A surface that mixes oily and charged side chains poses two chemical problems at once. A binder must cover the nonpolar groups closely, and it must repay any polar group it buries for the water that group loses. Here the surface belonged to a carbohydrate-binding domain-containing protein from Eubacteriales, and the binder was a nanobody with three recognition loops, CDR1 to CDR3. All structures and effects on binding were computed, and none was tested by experiment.

Target: MEYQVHTIGTRAELPACPVFLIDHFQWTCRRRPAAWGRMGYLRDTGLCVELVCEERDPLRVYHNPQDPVCRDSALEAFFAFGDLPGEPVRNDGFYCNFELNANGAMYAKLGRGRKNRRPLTPEEYALCSPRAQLGAQSWSAELTVPEALLASQLGRAPFSPGGQFFCNFYKISESPDIEHYVSFSPVDSEKPNFHLPECFARAVLI

Starting nanobody: QVQLQESGGGLVQAGGSLRLSCAASGSLDGINLMGWYRQAPGKQREFVAISYTRSTFYAGSVKGRFTISRDNAKNTVYLQMNSLEPEDTAVYYCNVVIRSGNYWGQGTQVTVSA

The predicted pose of the binder on its target:
Amino acid sequence: MEYQVHTIGTRAELPACPVFLIDHFQWTCRRRPAAWGRMGYLRDTGLCVELVCEERDPLRVYHNPQDPVCRDSALEAFFAFGDLPGEPVRNDGFYCNFELNANGAMYAKLGRGRKNRRPLTPEEYALCSPRAQLGAQSWSAELTVPEALLASQLGRAPFSPGGQFFCNFYKISESPDIEHYVSFSPVDSEKPNFHLPECFARAVLI
Amino acid sequence: QVQLQESGGGLVQAGGSLRLSCAASGSLDGINLMGWYRQAPGKQREFVAISYTRSTFYAGSVKGRFTISRDNAKNTVYLQMNSLEPEDTAVYYCNVVIRSGNYWGQGTQVTVSA
Repeated sequence: MEYQVHTIGTRAELPACPVFLIDHFQWTCRRRPAAWGRMGYLRDTGLCVELVCEERDPLRVYHNPQDPVCRDSALEAFFAFGDLPGEPVRNDGFYCNFELNANGAMYAKLGRGRKNRRPLTPEEYALCSPRAQLGAQSWSAELTVPEALLASQLGRAPFSPGGQFFCNFYKISESPDIEHYVSFSPVDSEKPNFHLPECFARAVLI
Repeated sequence: QVQLQESGGGLVQAGGSLRLSCAASGSLDGINLMGWYRQAPGKQREFVAISYTRSTFYAGSVKGRFTISRDNAKNTVYLQMNSLEPEDTAVYYCNVVIRSGNYWGQGTQVTVSA
């Protein structure tokens, strides 16, 4: 899987970015919602992400920052980086994840390997500007992944023209009655686990 | 490989209507998303409308004036454009997204005179 990341000058240009489908149904899927998204690189800001799901009345019990929104209906964005530009990503390498429900509550962590990640600070969280919108037939989530945050964690510029990083996007619920797992890039795992950077799609900045 | 052919563009006076068509052919597999984008001279390409499964989505500037529809038997997507304004002048591109790729047409010119 590969995604071409367009550079945009304003957030209003995000709808012109290429669409990706979140349509690989994995493990137990008691529901099969249709989902898709867009991503662009906003100069001097970071990655702008919009995710959309065709799902009526999404489960949304959680309202607070860092709540376990994967137990609701959630849309998720994961990003991984090699230690140096052009290096392959590893499951024990640096990655971050951003998970939103239809209330706009976000769970977000970053760090090296699943066990050693930390939550975003309140200031870092606020820079992401997480939000959601409910419609009659669908809902959407949007966020910003701040370039300065990634640069501070990597000790280098995360984005350059023609450069690469790795990403995946998910639609999920761990609620037993509606349980489902859907990915943009296929996840090669016997049991449910989205925290596998080696399965992510290649993203190329253009 | 997927090939896309747009048609239905042309010159129209402000307040007029046009209907664009885009026929998809070739190796179509899986679920697809069909859409319309446009690019005015000297500007970046912008989103117009998407049709995916049972949902439609429109750019704010065209909502209420444009209607996307599709004929799945013919693998064709349409854009009905009403109440056209000079600001709608652009090359209109068809887009199809499937699991294997993201495909674009060559574009059709729409020109709206004052």

Numbering runs sequentially along each chain and follows no antibody scheme. Every change was made in the nanobody.

## Design 1: N32F/S55T

N32F/S55T altered CDR1 and CDR2 of the starting nanobody, whose placement was too uncertain to assign contacts to Asn32 or Ser55. The design scored far above the start and became the running best. Thr55 hydrogen-bonded to the target's Glu54 and packed against it and Gln137, while Phe32 found no lasting partner. Threonine's added methyl group may have helped seat the loop, but neither change was tried alone.

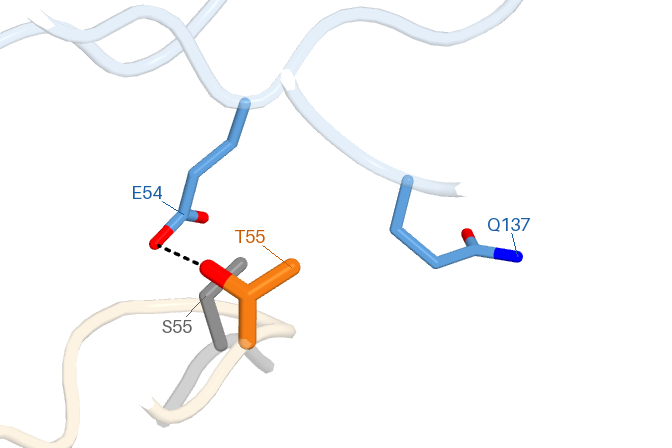
S55T beside the target's Glu54 and Gln137, with the old side chain gray, the new one orange and target residues blue. The close-ups each come from a single predicted structure, whose polar contacts are dashed; some don't hold up in repeat predictions, and the text doesn't count them.

## Design 2: Y52L

Y52L replaced a CDR2 ring that lay against the target's Leu21, Ala34, Trp36 and Glu54. Predicted affinity fell sharply, and the change was discarded. The nanobody could no longer be placed reliably. Leucine is hydrophobic too, so the ring's broad, flat shape probably mattered.

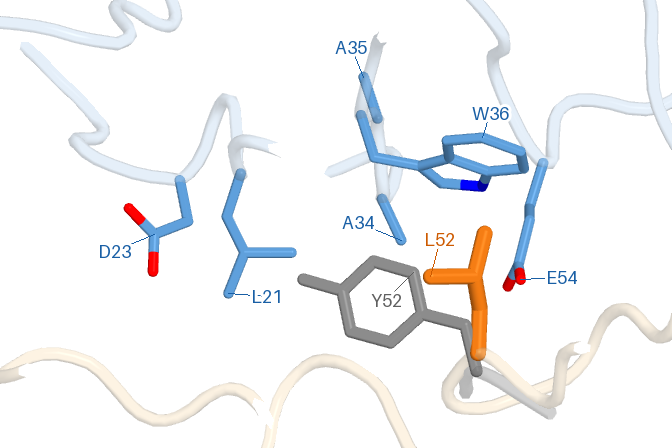
Y52L, laid onto the earlier design's pose, near the target's Leu21, Ala34, Trp36 and Glu54.

## Design 3: R54L

In CDR2, R54L removed an arginine that engaged the target's Glu54 only through a backbone hydrogen bond. Predicted affinity rose greatly, making this the running best. Leu54 kept the bond and added packing against the glutamate, and the binder's Leu33 gained contact with the target's Val19. Arginine had formed no salt bridge despite the nearby acid, so a smaller nonpolar group likely fitted at lower cost.

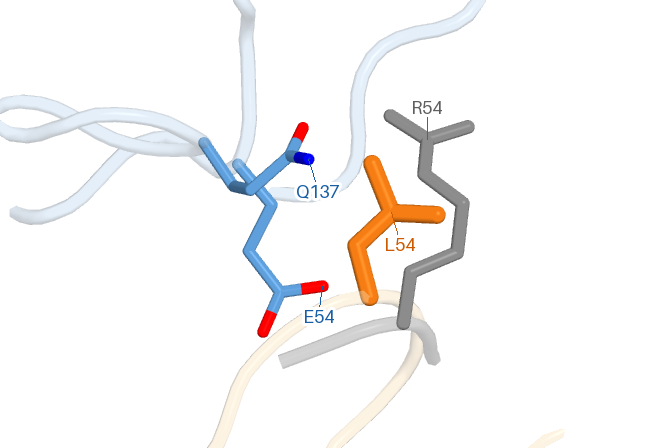
R54L with the target's Glu54 and Gln137.

## Design 4: I31K/Y52F

I31K/Y52F changed Ile31 in CDR1, which had no consistent contact, and Tyr52, which lay on the target's Leu21, Ala34, Trp36 and Glu54. The pair scored above the running best and took its place. Phe52 kept all those partners, Lys31 only grazed the target, and the binder's Thr53 lost its packing on the target's Ala34. Shedding a hydroxyl may have suited the largely nonpolar patch, though the gain could have come from either change.

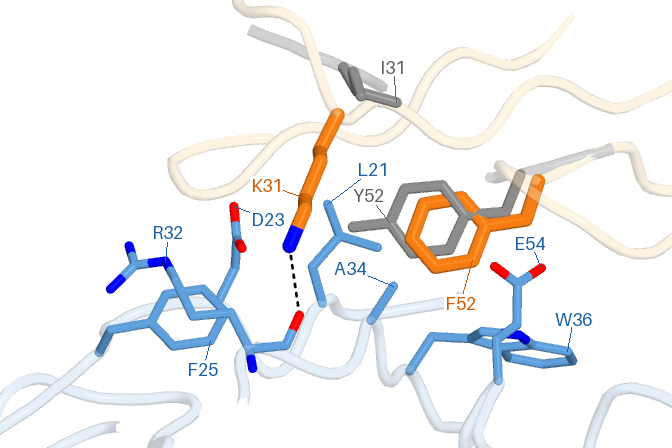
I31K/Y52F near the target's Leu21, Asp23, Phe25, Arg32, Ala34, Trp36 and Glu54.

## Design 5: V97L

V97L lengthened a CDR3 side chain that rested on the target's Val19 and Leu21. The design scored far below the running best and was dropped. Leu97 kept both contacts and reached the target's Phe20, but the binder's Asn102 lost its hydrogen bond to the Val19 backbone. The extra bulk probably displaced the loop, costing more than the new contact earned.

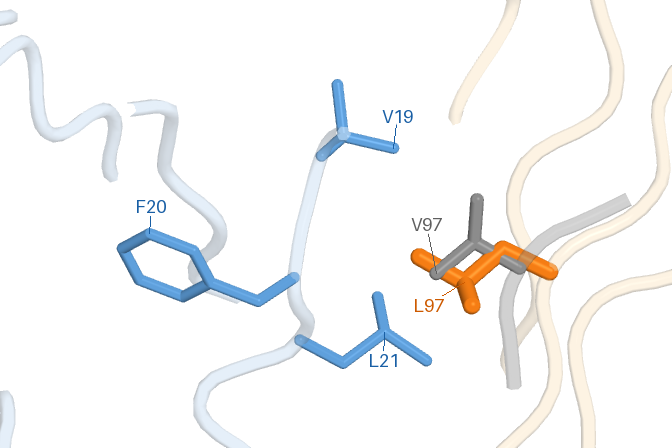
V97L against the target's Val19, Phe20 and Leu21.

## Design 6: L33V/T55I

L33V/T55I shortened Leu33 in CDR1, which spanned the target's Val19, Leu21 and Trp36, and removed the hydroxyl of Thr55, which bonded to the target's Glu54. Predicted affinity fell steeply, and neither change was kept. Val33 no longer reached Leu21, and Ile55 gained packing on the target's Ser138 but lost the side-chain bond. The binder's Val97 also left Leu21, and its Asn102 lost the bond to Val19. Either change might have loosened the fit.

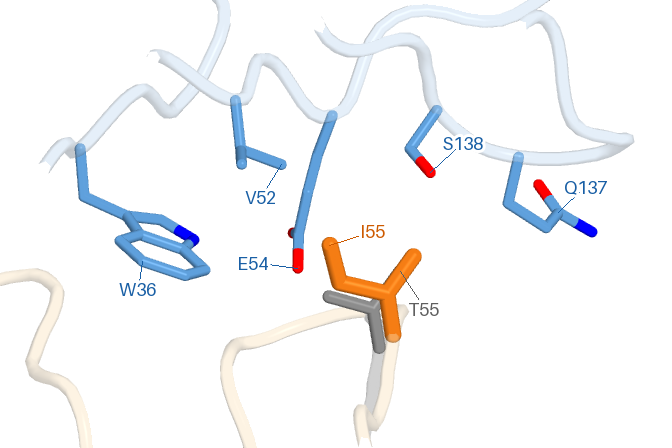
T55I among the target's Trp36, Val52, Glu54, Gln137 and Ser138.

## Design 7: F52K

F52K put a flexible, charged chain where the ring had covered the target's Leu21, Ala34, Trp36 and Glu54. It scored far below the running best, so Phe52 stayed. Lys52 missed Leu21 and made no salt bridge to Glu54, while the binder's Thr53 lost its side-chain bond to that acid. A thin chain with an unpaired charge was presumably a poor cover for this patch.

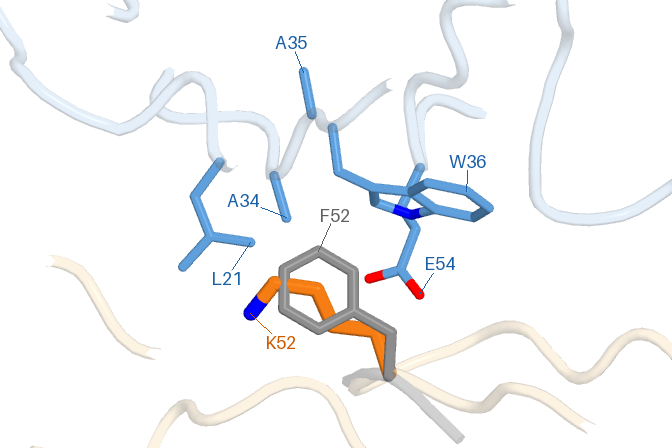
F52K beside the target's Leu21, Ala34, Trp36 and Glu54.

## Design 8: T55S/R99H

T55S/R99H trimmed Thr55, which touched the target's Glu54 and Gln137, and replaced Arg99 in CDR3, which formed a salt bridge with the target's Asp23 and packed on His24. Predicted affinity fell, and the running best stood. Ser55 kept its hydrogen bonds but lost Gln137. His99 hydrogen-bonded to Asp23 and His24 without a salt bridge, and the binder's Leu33 left the target's Leu21. Both the missing methyl and the missing charge may have contributed.

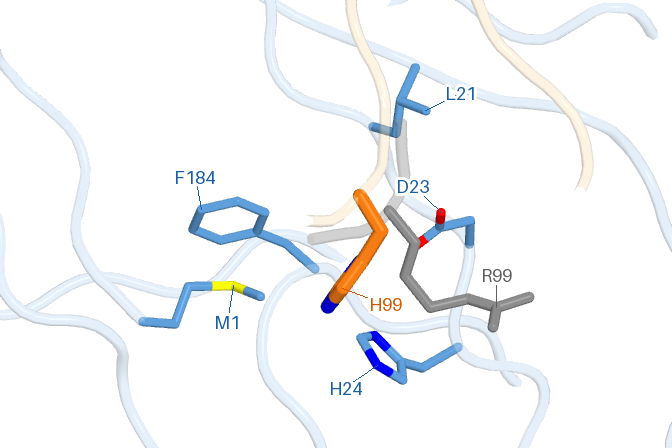
R99H near the target's Leu21, Asp23 and His24.

## Design 9: L54V

L54V shortened the leucine that packed on the target's Glu54 and bonded to it through the backbone. Predicted affinity was essentially unchanged, and Leu54 was retained. Val54 preserved both interactions and added packing and a backbone bond with the target's Gln137. Either aliphatic side chain apparently sufficed, and the added contacts brought no evident benefit.

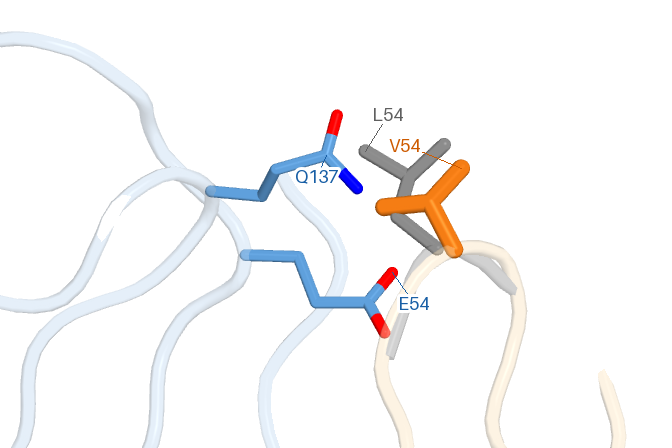
L54V next to the target's Glu54 and Gln137.

## Design 10: L33I/F52Y

L33I/F52Y moved the branch point of Leu33, which touched the target's Val19, Leu21 and Trp36, and restored the hydroxyl to the ring lying on Leu21, Ala34, Trp36 and Glu54. The design scored far below the running best and was set aside. Ile33 lost Val19, Tyr52 kept the ring's partners, and the binder's Arg99 gained a hydrogen bond to the target's His24. Poorer packing at 33 and the cost of burying a hydroxyl were both plausible causes.

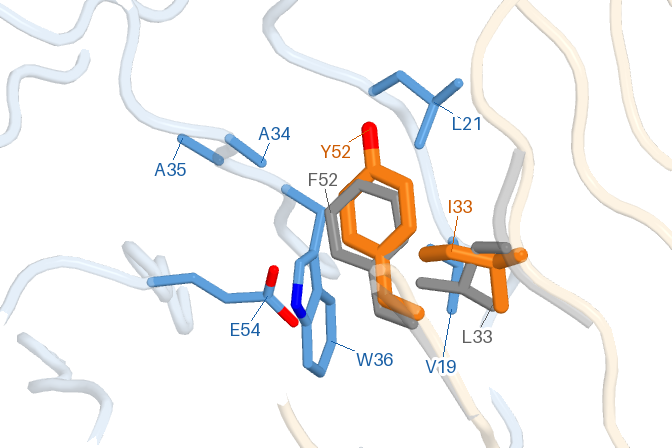
L33I/F52Y with the target's Val19, Leu21, Ala34, Trp36 and Glu54.

## Design 11: F52A/T53S

F52A/T53S removed the ring from the target's Leu21, Ala34, Trp36 and Glu54, and a methyl from Thr53, which hydrogen-bonded to Glu54. Predicted affinity fell, so the pair was not kept. Ala52 touched only Glu54, Ser53 kept its bonds, and the binder's Leu33 lost the target's Val19. New contacts elsewhere, including a hydrogen bond from the binder's Tyr37 to the target's Arg38, may have partly offset the lost packing. The contacts did not establish why this design suffered less than those with leucine or lysine at 52.

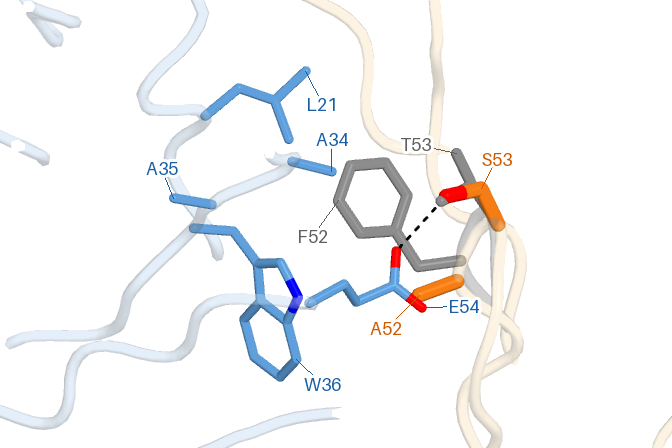
F52A/T53S near the target's Leu21, Ala34, Trp36 and Glu54.

## Design 12: F52R/F57Q

F52R/F57Q made two CDR2 residues polar: Phe52, on the patch from the target's Leu21 to Glu54, and Phe57, on its Trp36 and Val52. This scored below the running best and was dropped. Arg52 packed only on Leu21 and bonded to the target's Ala35 backbone, while Gln57 kept Trp36, lost Val52 and bonded to the target's Arg38. The binder's Thr53 lost its side-chain bond to Glu54. The new polar contacts seemingly did not repay these losses.

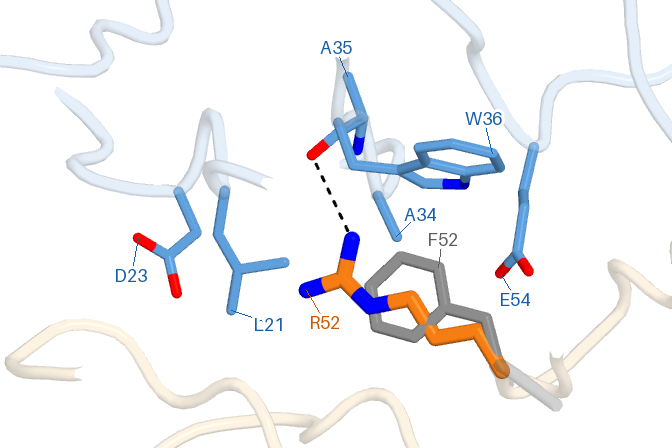
F52R among the target's Leu21, Ala34, Ala35, Trp36 and Glu54.

## Design 13: L54V/T55F

L54V/T55F changed two residues that both packed on and bonded to the target's Glu54. Predicted affinity fell sharply, leaving the running best in place. Val54 only brushed the glutamate, and Phe55 packed on it and the target's Ser138 without hydrogen bonding. The binder's Thr53 also lost its backbone bond. Since L54V alone had been neutral, the bulky ring at 55 was the likelier cause.

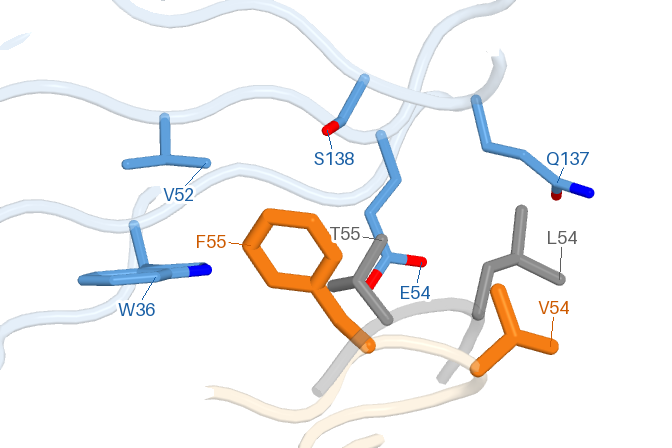
L54V/T55F beside the target's Glu54, Gln137 and Ser138.

## Design 14: T53S/T55D

T53S/T55D replaced both threonines whose side chains and backbones bonded to the target's Glu54. The design scored below the running best and was not carried forward. Ser53 kept only its side-chain bond. Asp55 kept its backbone bond to Glu54, but its side chain bonded to the target's Ser138 instead. The binder's Phe52 lost Glu54, and its Leu33 lost the target's Leu21. Repulsion between the two acids may have shifted the loop, although T53S could have shared the cost.

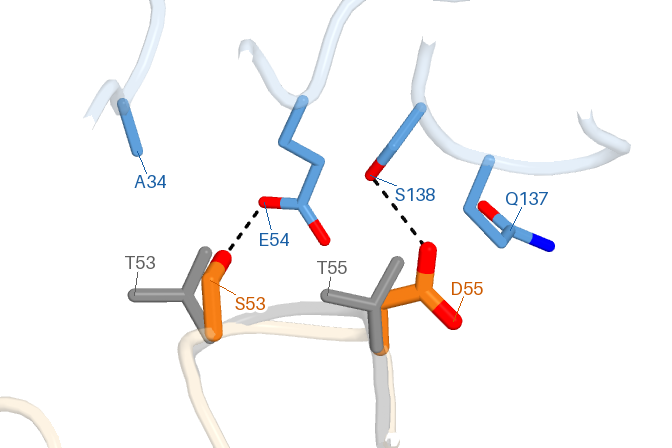
T53S/T55D with the target's Ala34, Glu54, Gln137 and Ser138.

## Design 15: F52H

F52H placed a smaller, polar ring where phenylalanine touched the target's Leu21, Ala34, Trp36 and Glu54. Predicted affinity fell a long way, and Phe52 remained. His52 gained a hydrogen bond to Glu54 and kept Trp36, but lost Leu21 and Ala34. Aromatic character alone was apparently insufficient without the larger nonpolar face.

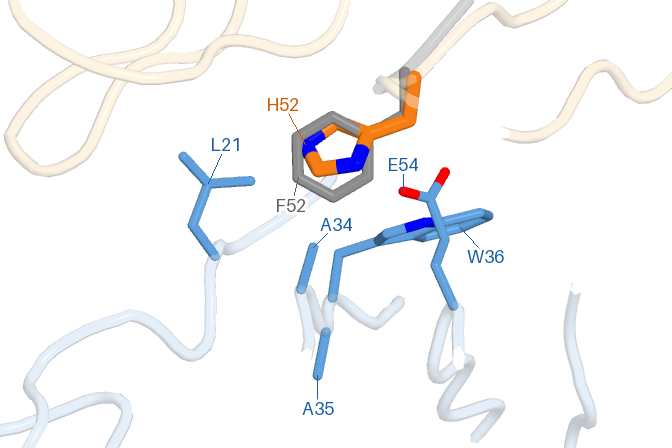
F52H near the target's Leu21, Ala34, Trp36 and Glu54.

## Design 16: L33I/N102F

L33I/N102F altered two partners of the target's Val19: Leu33, which packed on it, and Asn102 in CDR3, which bonded to its backbone. The pair scored far below the running best and was discarded. Ile33 again lost Val19, and Phe102 traded the hydrogen bond for packing on Val19 and the target's Pro18. Covering a backbone polar group without pairing it may have been costly, but the two effects could not be separated.

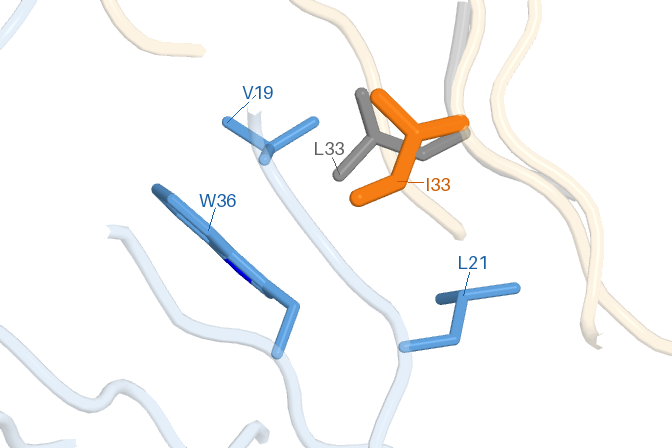
L33I against the target's Val19, Leu21 and Trp36.

## Design 17: R99A

R99A removed the side chain that formed a salt bridge with the target's Asp23, bonded to its backbone and packed on it and His24. Predicted affinity fell, so Arg99 was kept. Ala99 made only glancing contacts. This single change suggested that arginine's reach and charge were useful, in line with the design carrying histidine here.

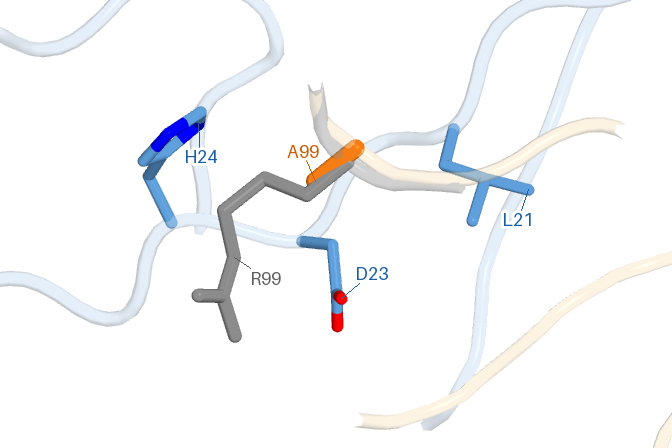
R99A near the target's Leu21, Asp23 and His24.

## Design 18: T53N/T55H

T53N/T55H substituted larger polar residues for the two threonines bonded to the target's Glu54. The design scored far below the running best and was dropped. No reliable placement emerged, so contacts could not explain the result. Both new side chains can donate hydrogen bonds, but one or both may have lacked the geometry this loop required.

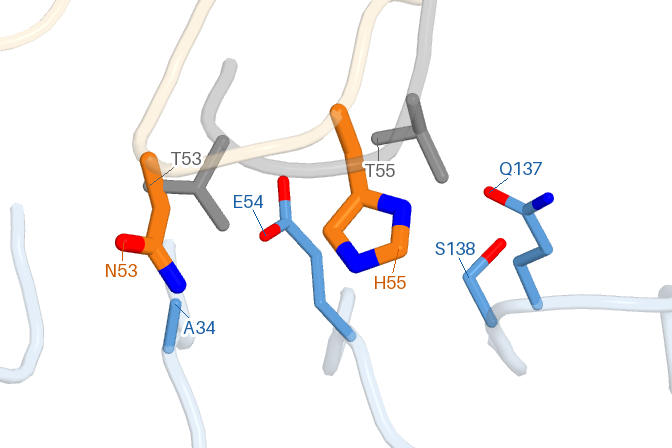
T53N/T55H with the target's Ala34, Glu54, Gln137 and Ser138.

## What the predictions favored

The best overall was design 4, carrying I31K/N32F/Y52F/R54L/S55T. It scored far above the start and had a confidently modeled interface.

Final nanobody: QVQLQESGGGLVQAGGSLRLSCAASGSLDGKFLMGWYRQAPGKQREFVAISFTLTTFYAGSVKGRFTISRDNAKNTVYLQMNSLEPEDTAVYYCNVVIRSGNYWGQGTQVTVSA

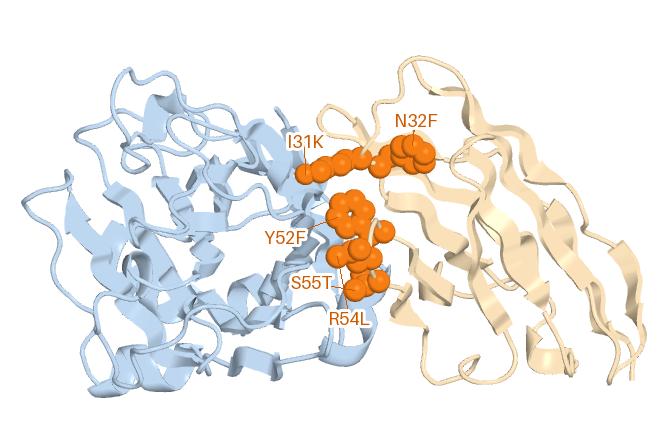
The final complex, with the target pale blue, the nanobody pale orange and the side chains that differ from the start as orange spheres.

The predictions favored a closely fitted nonpolar cover for the target's Val19, Leu21, Ala34 and Trp36, supplied by the binder's Leu33, Phe52 and Val97. Its Ile50 and Phe57 also packed on Trp36, and its framework Phe47 on the target's Pro15, though none of these three was varied alone. Lys31 and Phe32 had no clear contact role.

Around this core, the models preferred specific polar partners. The target's Glu54 was best held by the backbone of binder residues 53 to 55, with threonine hydroxyls at 53 and 55 and leucine or valine between them. The binder's Arg99 paired with the target's Asp23, and its Asn102 with the Val19 backbone.

The predictions argued against aliphatic, polar or charged replacements for the ring at binder position 52, arginine at 54, extra bulk at 97 and loss of the arginine at 99. On the weaker evidence of paired changes, they also disfavored valine or isoleucine at 33, bulky or acidic residues at 55, and trading the hydrogen bond at 102 for packing.